# Shaping a nanobody against CutA

A tryptophan, with the largest ring system of any amino acid, sits on a strand of our target, the periplasmic divalent cation tolerance protein CutA from Alphaproteobacteria. Nearby are tyrosines, prolines and several acidic side chains.

Target sequence: MTEAAKGVIVLYTTWPDRESVERAAGRLLEDRLIACANILGESRSIYRWEGEVQSEREIIALFKTSAGAAERTRDALLALHPYDEPCILALESTAPLSASGFTDWVREQTA

Starting nanobody (VHH): QVQLVESGGGLVQPGRSLRLSCAASGYGIKRIKKAWYRQAPGKQRELVASIKMKDKTDYADSVKGRFTISRDNGKNTVYLQMNSLKPEDTAVYYCNVSKNVYWGQGTQVTVSS

Predicted complex (target, then binder):
């Protein structure tokens, strides 16, 4: 088993509002694609869109999933997300430095 | 919170035109795909037209060539130009964003002689 296959994958995402991210989190949990979601408070996003610099409030959410479920979770997020081109970034954890009980639990929830 | 306000519905004769407007506000509204749906009495709500980034559009077969969706990002407004209206276009028209999460109140379009 590769080191990446042992670790939790954290999907870093941004959302236009709490309602959309909570709906997505519920669907992903129901489908056993994630073990949990951490929905952070408001953030200020500054970015260029269609030639204009924007400053908008967004919600950051972190989804914890297994390496085995990560691809399906990304695809489900793309389908659920309200943005045309959403921020969905996969971040690998370092399995030997992570708490094994937590990483085991994540794999169990997403089996 | 996303807010949607539709306007422009009414009673018109067959063959005439109407222009529907949807004023949208809320976080990230410029990045969200927008759509018009309609629901005739006793029928399921159906997609009429959608518009996404770079003005990519999609239309139901029943309205292609007659209806045009457009947007004005300066006003955060989406339009539906409805030409050559037919009695079968009679329905409540709804503006929708965020993949069926946010809906407007609807605006009635009635096409009859």
């Amino acid at each position: 088993m590769t080191e990446a296959a042992k670790g939790v994958i954290v999907l870093y995402t941004t959302w236009p509002d709490r309602e959309s991210v909570e709906r997505a989190a519920g669907r992903l949990l129901e489908d056993r694609l994630i073990a949990c979601a951490n929905i952070l408070g408001e953030s200020r996003s500054i970015y260029r869109w269609e030639g204009e610099v924007q400053s908008e409030r967004e919600i950051i959410a972190l989804f914890k999933t297994s390496a085995g479920a990560a691809e399906r979770t990304r695809d489900a997020l793309l389908a659920l997300h309200p943005y045309d081109e959403p921020c969905i970034l996969a971040l690998e954890s370092t399995a030997p430095l992570s708490a094994s009980g937590f990483t085991d639990w994540v794999r169990e929830q997403t089996a | 919170q996303v807010q949607l306000v539709e306007s422009g519905g009414g009673l018109v004769q067959p063959g005439r035109s109407l222009r529907l407007s949807c004023a949208a506000s809320g976080y990230g509204i410029k990045r969200i795909k927008k759509a018009w749906y309609r629901q005739a009495p006793g029928k399921q709500r159906e997609l009429v037209a959608s518009i996404k980034m770079k003005d990519k559009t999609d239309y139901a077969d029943s309205v292609k060539g007659r209806f045009t969706i457009s947007r004005d990002n300066g006003k955060n407004t989406v339009y539906l130009q409805m030409n050559s209206l037919k009695p079968e276009d009679t329905a409540v028209y709804y503006c929708n964003v965020s993949k069926n999460v946010y809906w407007g109140q609807g605006t009635q379009v009635t096409v009859s002689s």

All structures and binding changes here are computed, and none is an experimental measurement. Residues are numbered sequentially along each chain, without an antibody numbering scheme. Every replacement is in the binder, and each candidate is built on and compared with the best design so far, the incumbent.

## Y27F and K33S

Both positions lie in CDR1. The starting design cannot be placed reliably on the target, so Y27 and K33 have no known partners.

Computed binding goes up, and this candidate becomes the incumbent. F27 grazes target P16, while S33 hydrogen-bonds to target D84 through both backbone and side chain. A short hydroxyl suits a nearby carboxylate, though either replacement could be responsible.

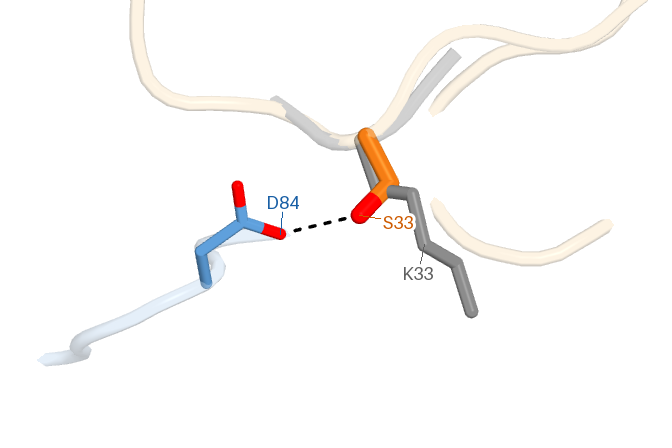
K33S beside target D84, with the old side chain gray, the new one orange and target residues blue. These views use one predicted model apiece and draw its polar contacts as dashes; the description keeps to bonds found in a majority of the models.

## S98Y

In CDR3, S98 rests against target P82.

Computed binding holds level, so the incumbent stays. The tyrosine reaches target P16, D17, S20 and P82 and hydrogen-bonds to D17, while binder V101 and Y102 find target R23 and E19. Extra contact need not bring a predicted gain.

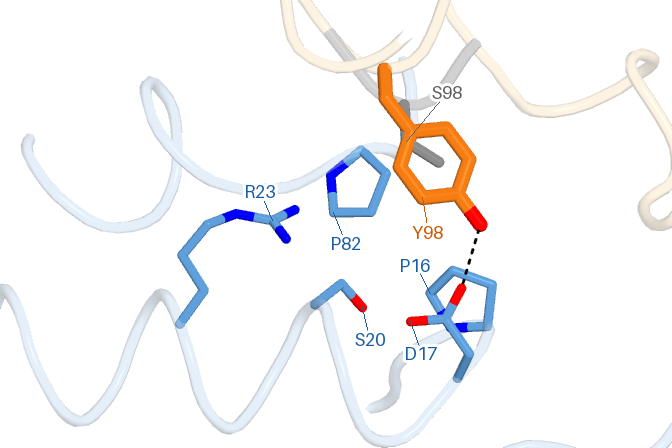
S98Y with target P16, D17, S20, R23 and P82.

## R31L and K52Y

CDR1's R31 lies against target Y47, W49 and Y83, forms salt bridges with E56 and E58, and bonds backbone to backbone with D84. K52, in CDR2, only brushes D84.

Down goes computed binding, and the complex loses its defined arrangement. Leucine cannot pair with glutamates, which makes R31L the likelier cause, although K52Y may contribute.

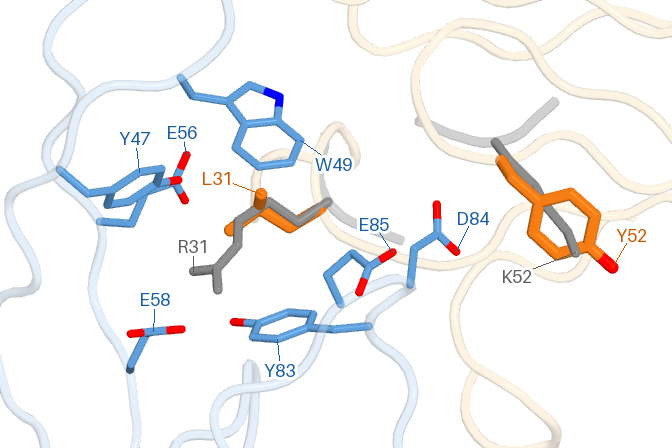
R31L and K52Y with target Y47, W49, E56, E58 and D84.

## R31S and M53F

Here R31, with its aromatic and acidic partners, changes alongside CDR2's M53, which contacts target W49, D84 and E85.

Computed binding falls steeply, again without a dependable placement. Serine lacks arginine's reach and charge, and a rigid phenyl ring may crowd position 53. The two effects cannot be separated.

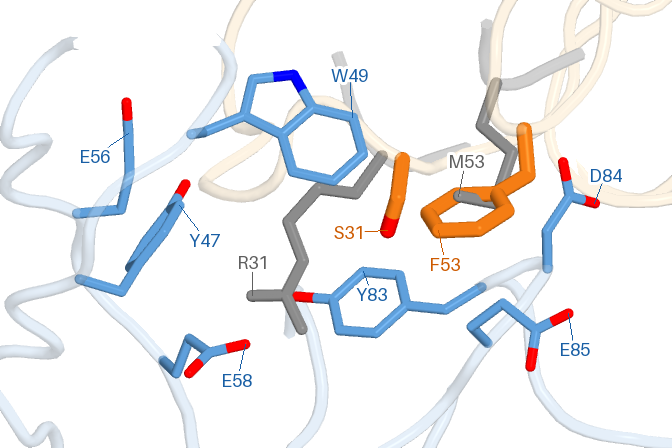
R31S and M53F with target W49, E56, E58, D84 and E85.

## S98M and K99F

In CDR3, S98 touches target P82, and K99 hydrogen-bonds to the backbone of target L78.

The pair lowers computed binding and leaves the binder's position uncertain. Phenylalanine cannot donate lysine's hydrogen bond, but without a reliable structure the cause stays open.

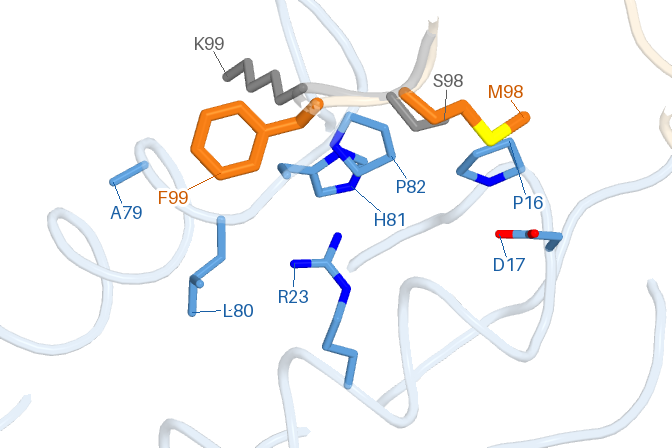
S98M and K99F near target A79, H81 and P82.

## R31K

This replacement alone alters the arginine that lies among the target's aromatic rings and pairs with E56 and E58.

There is no appreciable change in computed binding, and R31 stays. Lysine retains the ring contacts, the D84 backbone bond and the E58 salt bridge, losing the one with E56. A long, positive side chain appears sufficient.

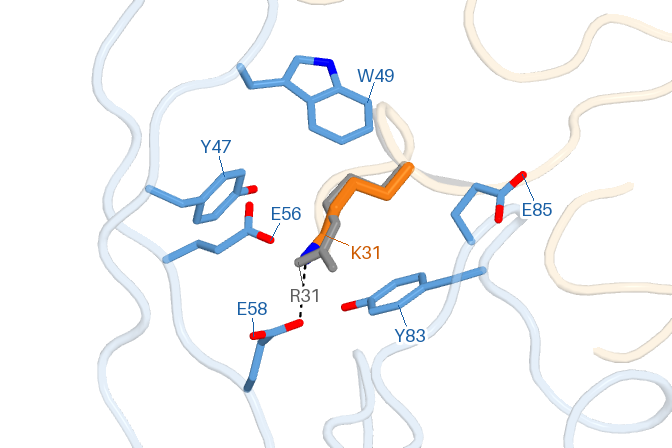
R31K among target Y47, W49, E56, E58 and Y83.

## F27V and I32L

Within CDR1, F27 skims target P16 and I32 leans on target P82 and Y83.

Computed binding is about the same, and neither replacement is kept. V27 has no lasting partner, while L32 takes over isoleucine's contacts. Binder S33 trades its D84 bonds for a backbone bond with target P82, suggesting that the loop can adjust.

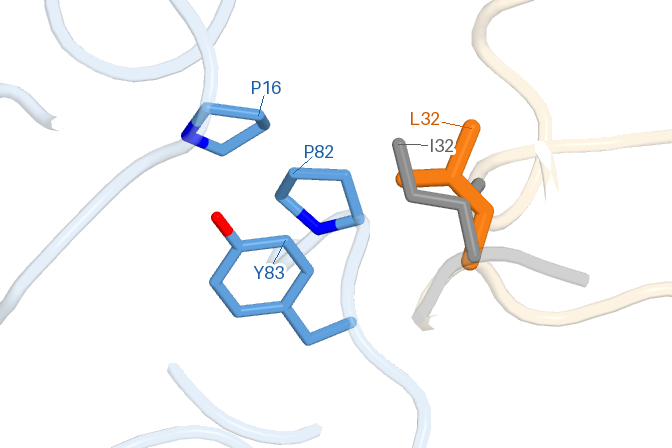
I32L with target P16, P82 and Y83.

## F27M and K99Y

F27 has its light contact with target P16, and K99 its bond to the target's L78 backbone.

The incumbent remains, with computed binding essentially unmoved. M27 lies against target P16 and D17, whereas Y99 makes no steady contact. Either the lysine bond is dispensable here or methionine offsets its loss.

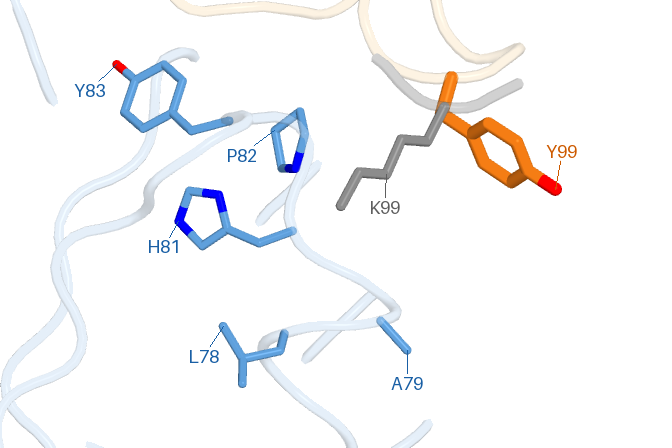
K99Y near target L78, H81, P82 and Y83.

## I32E and S98T

Both I32 and S98 touch target P82, and I32 also meets Y83.

Computed binding neither rises nor falls appreciably, so both replacements are dropped. E32 and T98 keep those partners, and binder S33 again switches from D84 to the P82 backbone. Glutamate's methylene groups may supply enough nonpolar surface at position 32.

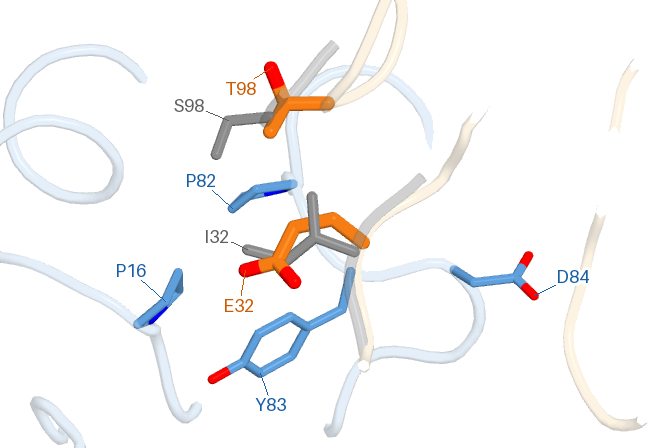
I32E and S98T with target P16, P82, Y83 and D84.

## K30R and M53A

CDR1's K30 lies along target W49 and Q54 and forms a salt bridge with E56. M53 contacts target W49, D84 and E85, with a backbone hydrogen bond to D84.

Computed binding goes up sharply, and both replacements enter the incumbent. R30 keeps lysine's contacts and adds a hydrogen bond to Q54. A53 gives up E85, which now pairs with binder K54, and F27 settles against target P16. Arginine's broader bonding group and the room freed by alanine are both plausible causes.

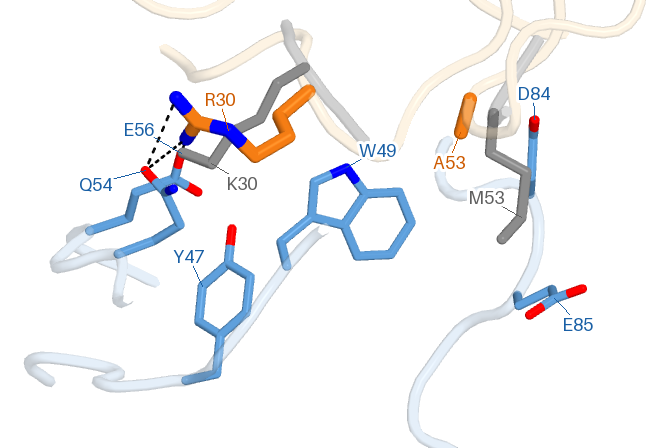
K30R and M53A with target W49, Q54, E56, D84 and E85.

## R30I and S33Y

R30 engages target W49, Q54 and E56, while S33 is bonded to target D84.

A large drop in computed binding follows. I30 retains only W49, and Y33 bonds to the target's P82 backbone instead of D84. The binder also loses its K54 salt bridge and its V2 and F27 contacts. Lost charge and added bulk may both matter.

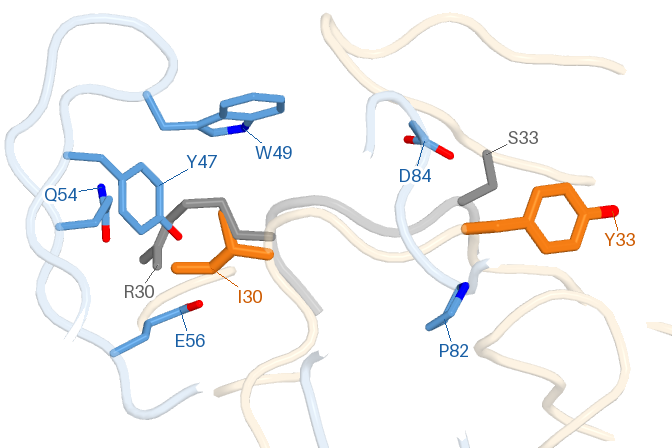
R30I and S33Y with target W49, Q54, E56, P82 and D84.

## S33L

S33 holds target D84 through its backbone and its hydroxyl.

With this single replacement, computed binding goes down. Leucine preserves the backbone bond but has no hydroxyl, and binder K52 now touches D84. A small polar group probably suits this carboxylate better than a larger hydrocarbon.

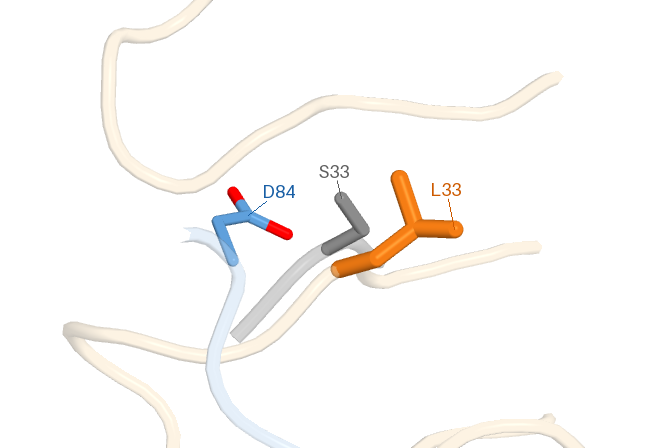
S33L beside target D84.

## F27Y and I32L

F27 sits against target P16, and I32 against target P82 and Y83.

Computed binding drops a long way, and no trustworthy arrangement emerges. I32L was tolerated in an earlier pairing, and the unplaced starting design also carried Y27. Suspicion therefore falls on tyrosine's hydroxyl, though this candidate does not isolate it.

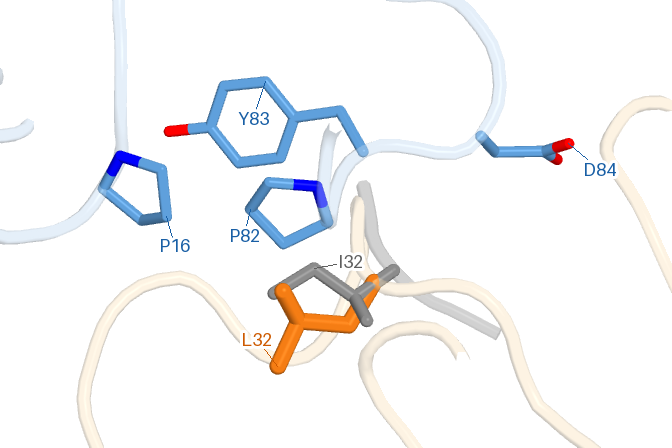
I32L near target P16, P82, Y83 and D84.

## R30Q

R30 lies on target W49, hydrogen-bonds to Q54 and pairs with E56.

The result is lower computed binding. Glutamine still touches W49 and hydrogen-bonds to target Y47, Q54 and E56, but it forms no salt bridge. Neutral hydrogen bonds apparently cannot substitute for positive charge here.

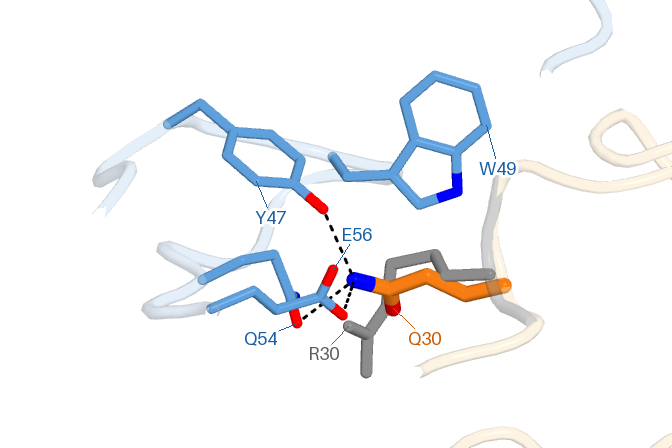
R30Q with target Y47, W49, Q54 and E56.

## S98G

The side chain of CDR3's S98 rests on target P82.

Removing it sends computed binding up, and G98 joins the incumbent. Glycine itself hardly reaches P82, but binder V101 and Y102 now close against that proline. Since tyrosine was neutral here, size alone is a poor explanation. Glycine's backbone freedom may let the loop settle better.

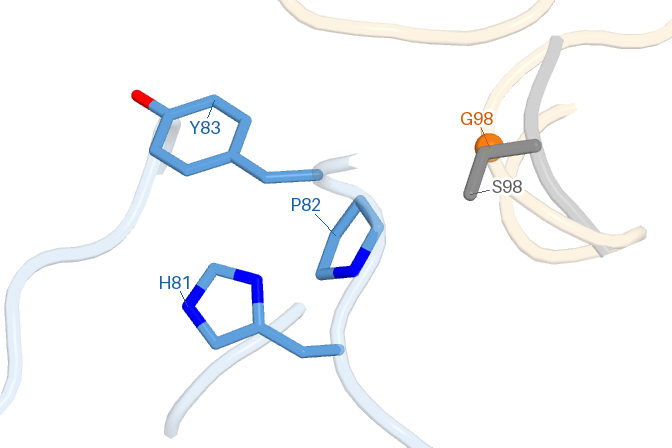
S98G with target H81, P82 and Y83.

## R30V and S33R

The outgoing residues are R30, partner of target W49, Q54 and E56, and S33, partner of target D84.

Computed binding is much lower. V30 touches W49 and Q54 without polar bonds. R33 keeps just the backbone bond to D84, forming no salt bridge despite its charge, and binder V101 leaves target P82. Both replacements remove interactions that the single changes suggest are useful.

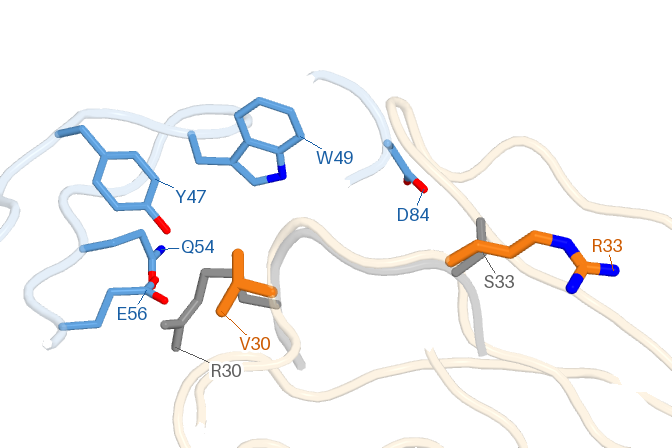
R30V and S33R with target W49, Q54, E56 and D84.

## R30E and R31N

These neighboring arginines both lie against target W49, with R30 paired to target E56 and R31 to E58.

Computed binding goes down heavily. E30 puts a negative charge near E56. N31 keeps the D84 backbone bond and gains a bond to the target's E85 backbone, but loses Y47 and E58. Repulsion and the missing salt bridges probably outweigh the new bond.

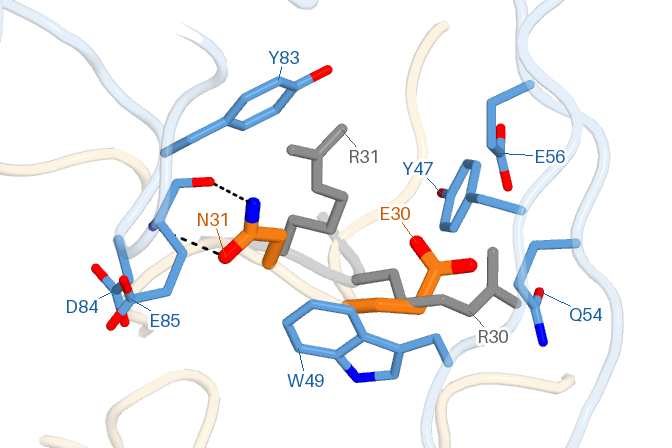
R30E and R31N with target Y47, W49, E56, E58 and E85.

## What this target asks of a binder

The best design is the S98G candidate, which also carries Y27F, K30R, K33S and M53A. Its computed binding is far above that of the start, although its predicted interface is only moderately certain.

Final sequence: QVQLVESGGGLVQPGRSLRLSCAASGFGIRRISKAWYRQAPGKQRELVASIKAKDKTDYADSVKGRFTISRDNGKNTVYLQMNSLKPEDTAVYYCNVGKNVYWGQGTQVTVSS

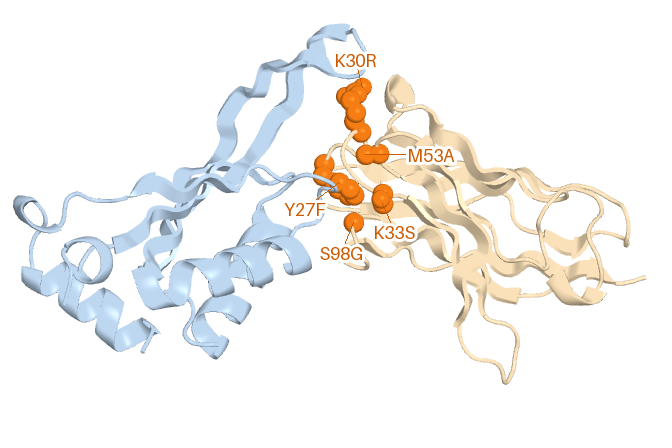
The final complex, with the target pale blue, the binder pale orange and side chains that differ from the start as orange spheres.

CDR1 carries the core of the interface. The predictions favor long, positive side chains at binder positions 30 and 31, which lie along target W49 and reach E56 and E58. Arginine serves at both, and lysine does about as well at 31. Position 33 favors a small hydrogen-bonding residue beside target D84. Positions 27 and 32 look more tolerant, with phenylalanine and isoleucine covering target P16, P82 and Y83.

In CDR2, alanine at 53 fits beside target W49 and D84, though its benefit is not separated from that of R30. In CDR3, the predictions favor glycine at 98, with binder V101 and Y102 against target P82 and K99 bonding to the target's backbone.

They argue against neutral or acidic residues at 30, bulky ones at 33 and, less certainly, uncharged residues at 31, tyrosine at 27 and phenylalanine at 53.